Designing a minibinder against a bacterial mechanosensitive ion channel family protein

This site posed a problem of mixed chemistry: hydrophobic side chains on its strands and helix lay among charged groups, many of them acidic. A binder had to cover the greasy parts without stranding the charges.

Target sequence: MHIIPNGRVQVVTNKTRGAMRALVKVSIAYEENIDDAIRVLEKVCKEIKSSNDNILDGPTILGVTDLGDFDVSISIVAKTKPMEQWAVEREIRKKVKEAFDRENIEIPYPKRVIFGGKEQ

Starting binder, 92 residues with two helices: GSHSSSKKERILRKMKMMMKTFRQILRTHNRFIPNFIEENEKKIKKGKDKDKKKELEEAEEEMEEILEMMSESFKKVKRKFKKMMKRLLRKL

Folding the sequences together gives this model.
């Protein structure tokens, strides 16, 4: 039983405080037209917003957020209901890939993530 | 291939591609931010109604957070662009 280690711990019951943020980075080749990619992404974001009730705000395109040696990264964020951010991220990635395939926009080699033996 | 002239041509082509890419990024940024502000200000001004003042305040805060992320991301992209161009210039 803790007595009062560093003041009182408040239980987070505010719906706004429980909201989570989905963040998706989309890579395109430098040869691709950035304006075209963004227009496709805007359509995808509108479709997802209209079909996914777990999104509280967005999806919103932040623009180009990173430059790699072989790719340009465009980021998309959304505010989601608690615990829904991973599912929303998966849906955004799936819909983006489907749309880029239809539009013949090349997604370059994906990055590899290694977690050093620990989960999440 | 060790021919110095051919290497310089590849470096110059990559620099030209990077400049073209950055012009697109800059053009997109300069259009995207004002449009986002205008769209969200319209939503906030109309509001759903006055009975949802708390939700309106939360929407305004979210808009401000998104704008901050856009601004900070662009600053980072500018820094990376400058570093990449400086690295290419050094090889030239």

All structures and binding effects here were computed, and none was measured. Each step made several binder changes to the best design so far, called the reference.

Step 1. I to L at position 25, R to K at 27, E to M at 62 and K to L at 80 gave a variant that behaved as a severely compromised binder in the model. No reliable pose emerged. Binder I25 had rested on target I34 and V64, and the other three had formed salt bridges: R27 to target D35, E62 to R21 and K79, and K80 to D66. Removing two of those charges may have hurt.

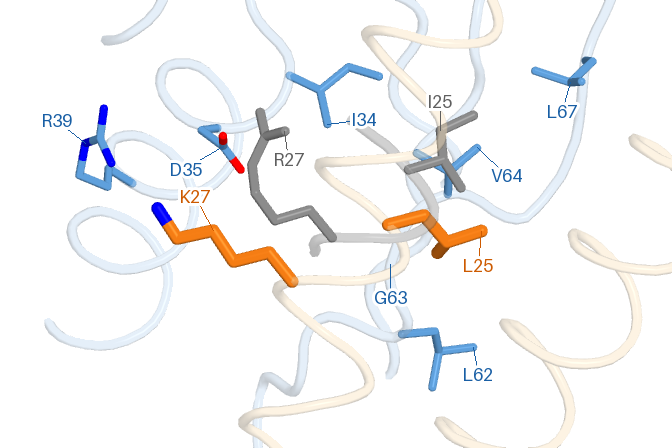
I to L at 25 and R to K at 27 near target I34, D35 and V64, with the variant laid onto the earlier pose (old side chains gray, new ones orange, target residues blue). These views use one predicted model apiece and draw its polar contacts as dashes; some don't hold up in repeat predictions, and the text doesn't count them.

Step 2. Q to E at position 24, I to L at 25, F to P at 32 and K to L at 80 were predicted to lower affinity sharply. Again the model could not place the binder. Its Q24 had hydrogen-bonded to the backbone of target I34, and its F32 had covered target I38 and I61. Glutamate lacks glutamine's hydrogen-bond donor and proline disrupts helices, so there were several suspects.

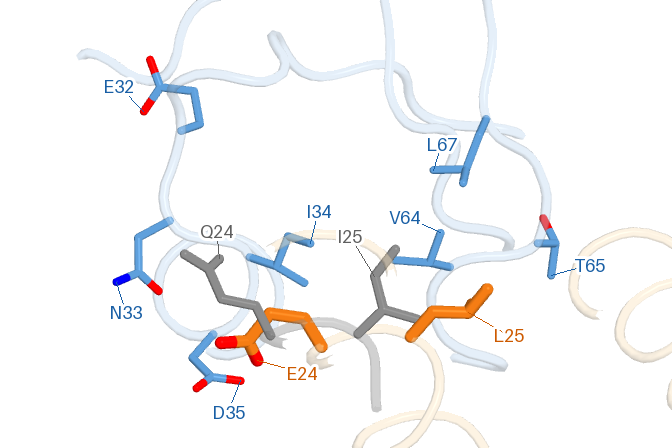
I to L at 25 and Q to E at 24 near target N33, I34, D35 and V64.

Step 3. With M to Q at position 18, E to D at 65 and K to M at 80, the binder was expected to bind far less avidly than the reference. The pose was too uncertain to interpret. Binder M18 had lain against target Y30, and binder E65 had paired with target R21, which a shorter aspartate might struggle to reach. Methionine at 80 could not replace the salt bridge to target D66.

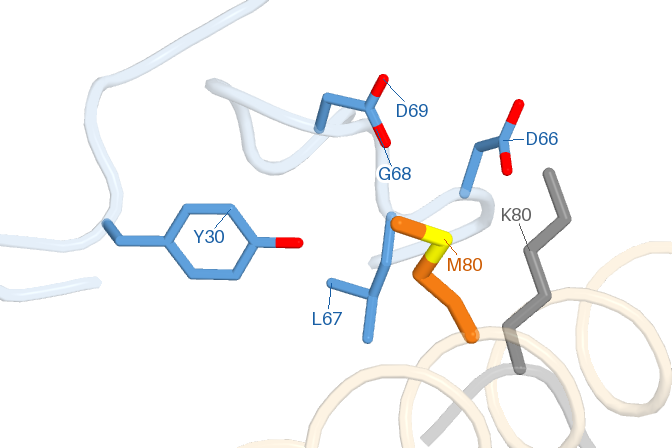
K to M at 80 near target D66 and L67.

Step 4. M to I at position 18, K to E at 50 and E to W at 62 roughly matched the reference in predicted binding. Binder I18 stayed on target Y30, and position 50 made no steady contact either way. On helix 2, binder W62 gave up the salt bridges to target R21 and K79, relieved a like-charge approach to D57, and lay against target D57, V77, A78 and K79. This looked like an even trade, and the starting design stayed the reference.

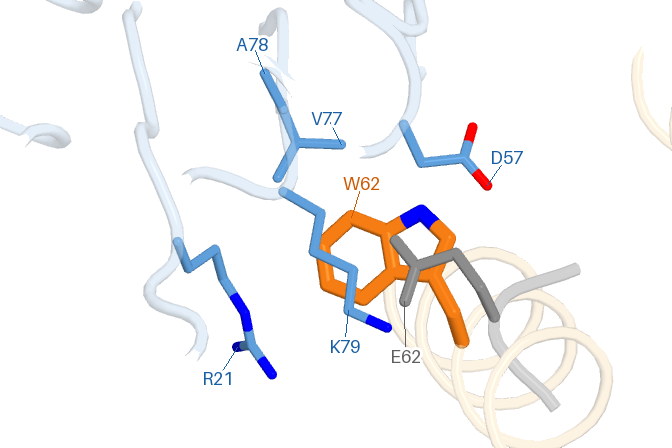
E to W at 62 among target R21, D57, V77, A78 and K79.

Step 5. F to L at position 32, E to W at 62 and V to A at 77 improved predicted binding. The tryptophan sat as in step 4. Binder L32 kept target I38 but released I61, while binder A77 only brushed V64 and L67, where valine had contacted target residues 64 to 67. Binder H29 now reached target G63 and hydrogen-bonded to the V64 backbone, and binder I25 traded target I34 for L67. Since tryptophan had brought no net gain before, the smaller side chains may have let the helices settle closer. This variant became the reference.

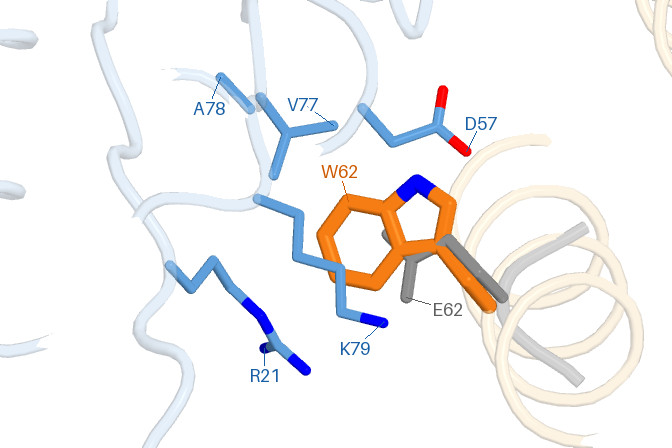
E to W at 62 beside target D57, V77, A78 and K79.

Step 6. I to G at position 25, R to L at 31, E to Q at 58 and M to V at 69 produced a much poorer binder in the model. Glycine lost the binder's packing against target V64 and L67, and could also have destabilized helix 1. Leucine dropped the salt bridges to target D35 and E42, glutamine lost a hydrogen bond to T16, and valine hardly reached L62. The damage could have come from any of these.

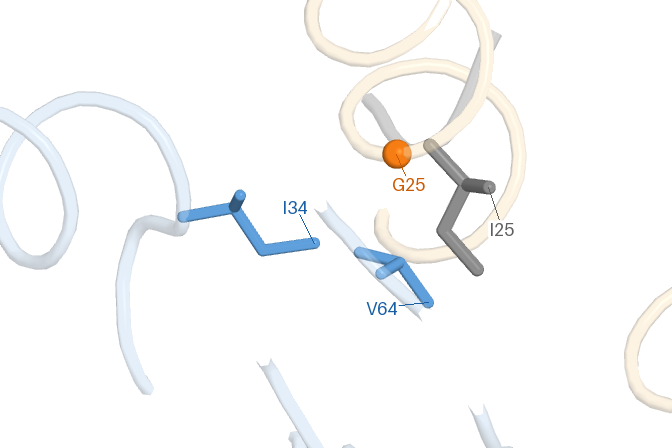
I to G at 25 near target I34 and V64, with the old binder laid onto the new pose.

Step 7. R to Y at position 31, K to R at 43 and K to H at 76 were predicted to preserve affinity. All three lost steady contact, removing salt bridges to target D35 and E42, D57, and D66 respectively. The pose shifted, however: binder K14 found target Y30 and the D69 backbone, and binder M18 found L67. These contacts may have compensated. The reference was kept.

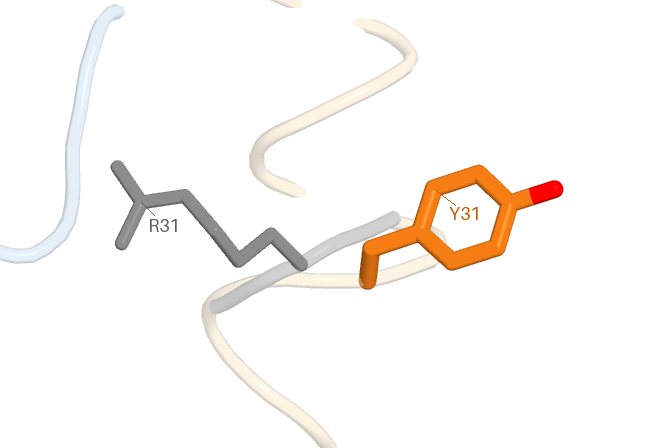
R to Y at 31, with the old binder laid onto the new pose and no target residue close enough to draw.

Step 8. With L to I at position 32, E to D at 58 and F to L at 74, the binder was expected to bind about as avidly as the reference. Binder I32 only grazed target I38 and its neighbours, but binder I25 regained I34. Aspartate kept the hydrogen bond to target T16, and position 74 remained marginal to V64. These conservative changes were not carried forward.

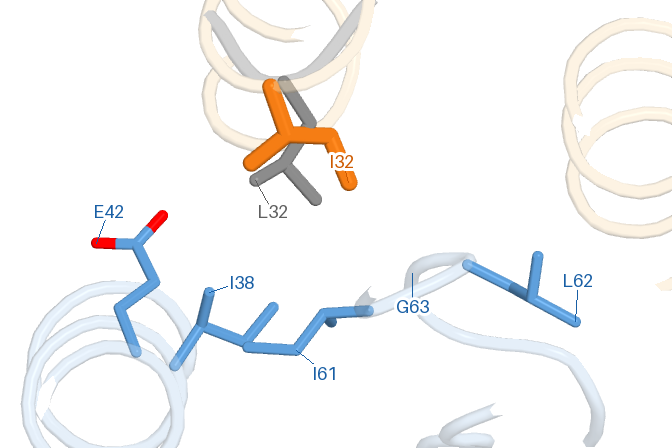
L to I at 32 near target I38, E42, I61, L62 and G63.

Step 9. K to R at position 14, H to D at 29 and L to F at 32 fell far below the reference in predicted binding. Binder R14 gained a hydrogen bond to the target D69 backbone, and binder F32 covered I38, I61 and G63. Binder D29, though, lost histidine's hold on target G63 and the V64 backbone. A carboxylate beside that largely nonpolar strand was a plausible liability, although returning bulk to position 32 may also have mattered.

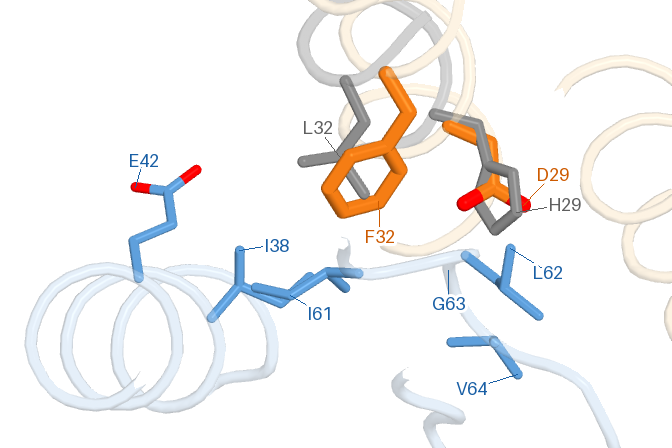
L to F at 32 and H to D at 29 near target I38, I61, G63 and V64.

Step 10. K to R at position 14, A to M at 77 and K to I at 80 impaired predicted binding. Position 14 remained peripheral. Binder M77 restored contact with target residues 64 to 67, while binder I80 kept L67 but lost the D66 salt bridge. More hydrophobic contact did not pay, perhaps because it crowded the interface or left that aspartate less well paired.

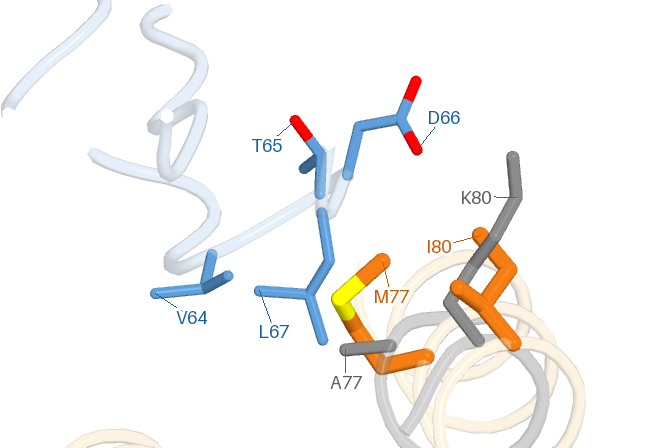
A to M at 77 and K to I at 80 along target V64, T65, D66 and L67.

Step 11. L to A at position 32, E to Q at 58 and F to L at 81 behaved as a compromised binder in the model. Alanine no longer reached target I38, glutamine lost T16, and binder H29 let go of target G63 and V64. New packing of binder L81 on target L67 apparently did not make up for this.

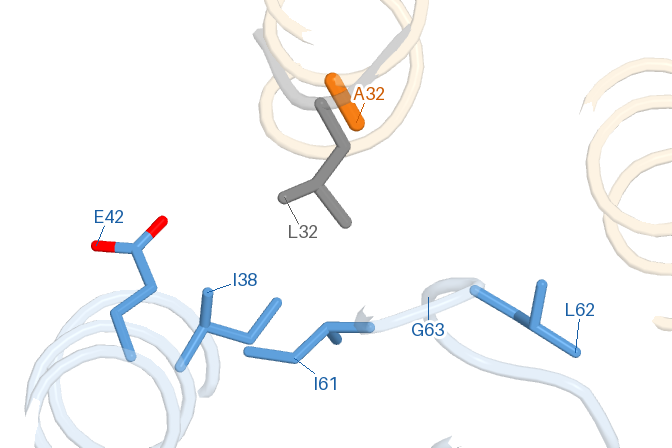
L to A at 32 near target I38, I61 and G63.

Step 12. I to A at position 66, M to L at 70, K to I at 76 and F to I at 81 were predicted to lower affinity greatly. Binder L70 kept target L62, and binder I81 gained L67. But alanine withdrew the packing on target L62 and V77, and isoleucine at 76 offered nothing polar to D66. Those two losses seemed the likeliest causes.

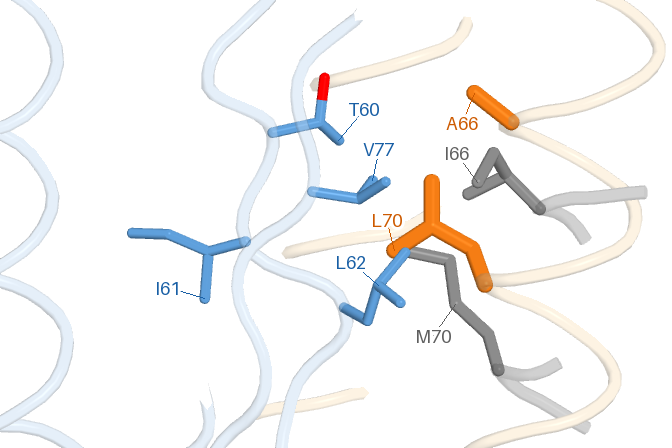
M to L at 70 and I to A at 66 near target T60, L62 and V77.

Step 13. With N to K at position 35, I to V at 66, S to G at 73 and K to N at 76, the binder was expected to bind more avidly than the reference. Binder K35, previously an asparagine without a partner, paired with target E42, although binder R31 lost D35. Binder N76 exchanged lysine's salt bridge for hydrogen bonds to target D66 and the T65 backbone, a natural role for an amide beside a strand. Binder V66 and G73 touched the target only lightly, while binder M69 gained target R21 and V77. Less bulk may again have helped the fit, though no change was isolated. This became the reference.

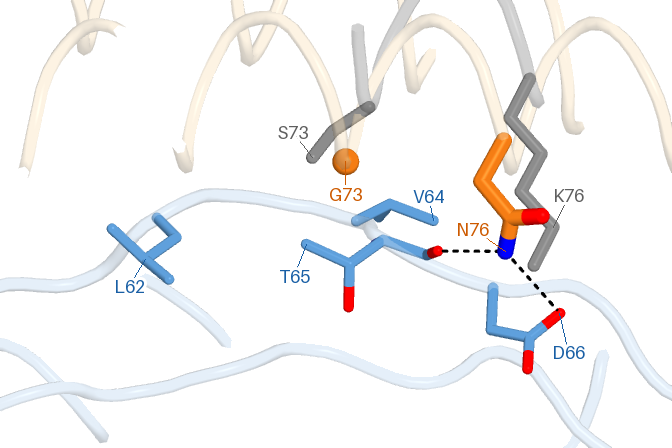
K to N at 76 and S to G at 73 near target V64, T65 and D66.

Step 14. F to N at position 22, T to A at 28 and R to Y at 31 badly underperformed the reference in the prediction. Binder position 22 had no steady target contact before or after. Alanine lost threonine's hydrogen bond to target D35 and its packing on I38, and tyrosine lost the E42 salt bridge. Binder Q24 also released the target I34 backbone, suggesting a loosened helix 1.

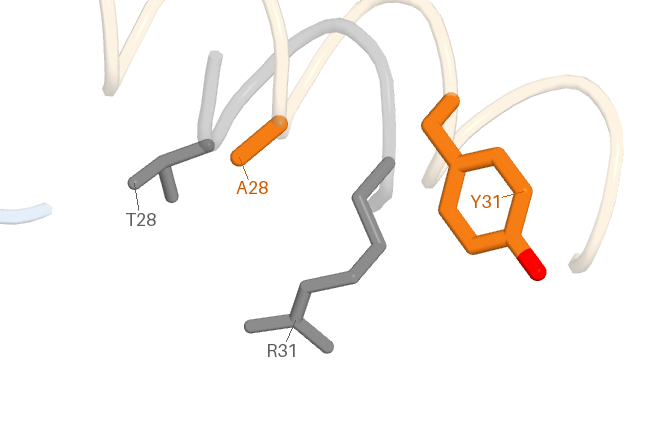
T to A at 28 and R to Y at 31, with the old binder laid onto the new pose and no target residue close enough to draw.

Step 15. K to R at position 14, F to K at 22, T to A at 28 and K to L at 91 made little difference to predicted binding, so the reference stayed. Binder A28 again gave up firm contact with target D35 and I38, but binder R14 picked up Y30 and the D69 backbone. Positions 22 and 91 stayed off the target. Alanine at 28 was thus tolerated here, perhaps because binder R31 remained or R14 compensated.

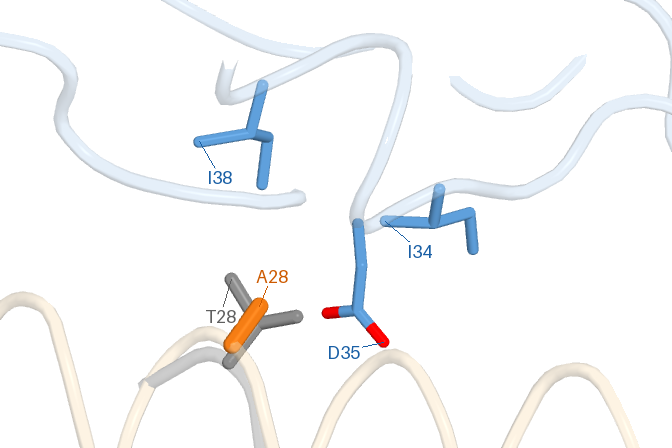
T to A at 28 near target I34, D35 and I38.

Step 16. K to R at position 14, I to A at 25 and A to L at 59 behaved as an equivalent of the reference in the model. Binder A25 kept target V64 but lost L67, and binder L59 only skimmed D57. Binder T28 and H29 lost their hydrogen bonds, possibly offset by R14 again reaching target Y30 and D69. The reference was kept.

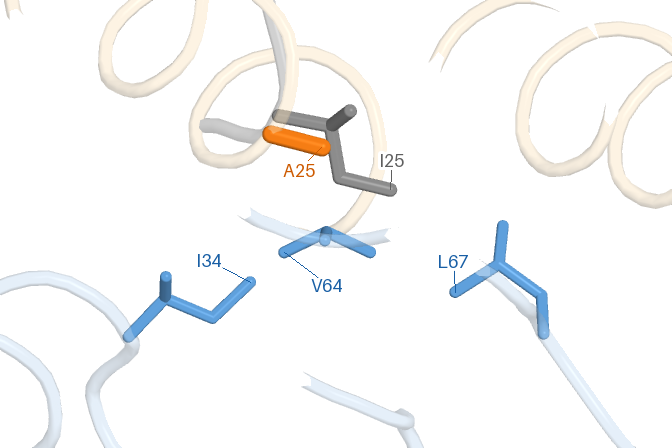
I to A at 25 near target I34, V64 and L67.

The best design overall was that of step 13, with a confidently predicted interface. It carried L32, W62 and A77 from step 5, plus K35, V66, G73 and N76.

Final binder: GSHSSSKKERILRKMKMMMKTFRQILRTHNRLIPKFIEENEKKIKKGKDKDKKKELEEAEEWMEEVLEMMSEGFKNAKRKFKKMMKRLLRKL

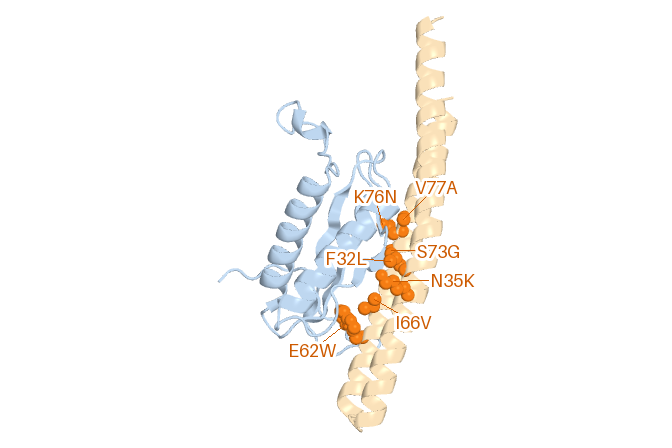
The final complex, with the target pale blue, the binder pale orange and side chains that differ from the start as orange spheres.

The predictions favored a hydrophobic centre with polar partners around it. On binder helix 1, M17, M18 and T21 covered target Y30, I25 covered V64 and L67, and a medium-sized aliphatic residue at 32 met I38. Binder Q24 and H29 hydrogen-bonded to target backbone, while R27, T28, R31 and K35 served the acidic D35 and E42, although several of these contacts could be traded away. On binder helix 2, the favored arrangement put tryptophan at 62 against target D57 and residues 77 to 79, glutamate at 65 against R21, and methionines at 69 and 70 over L62. It had small residues at 73 and 77, with asparagine at 76 and lysine at 80 addressing target D66.

Because changes came in groups, the cautions remain inferences. Every variant that replaced binder K80 with a hydrophobic residue was predicted to bind worse. The predictions also disfavored sets containing leucine or glycine at binder position 25, aspartate at 29, proline or alanine at 32, alanine at 66, isoleucine at 76, or methionine at 77.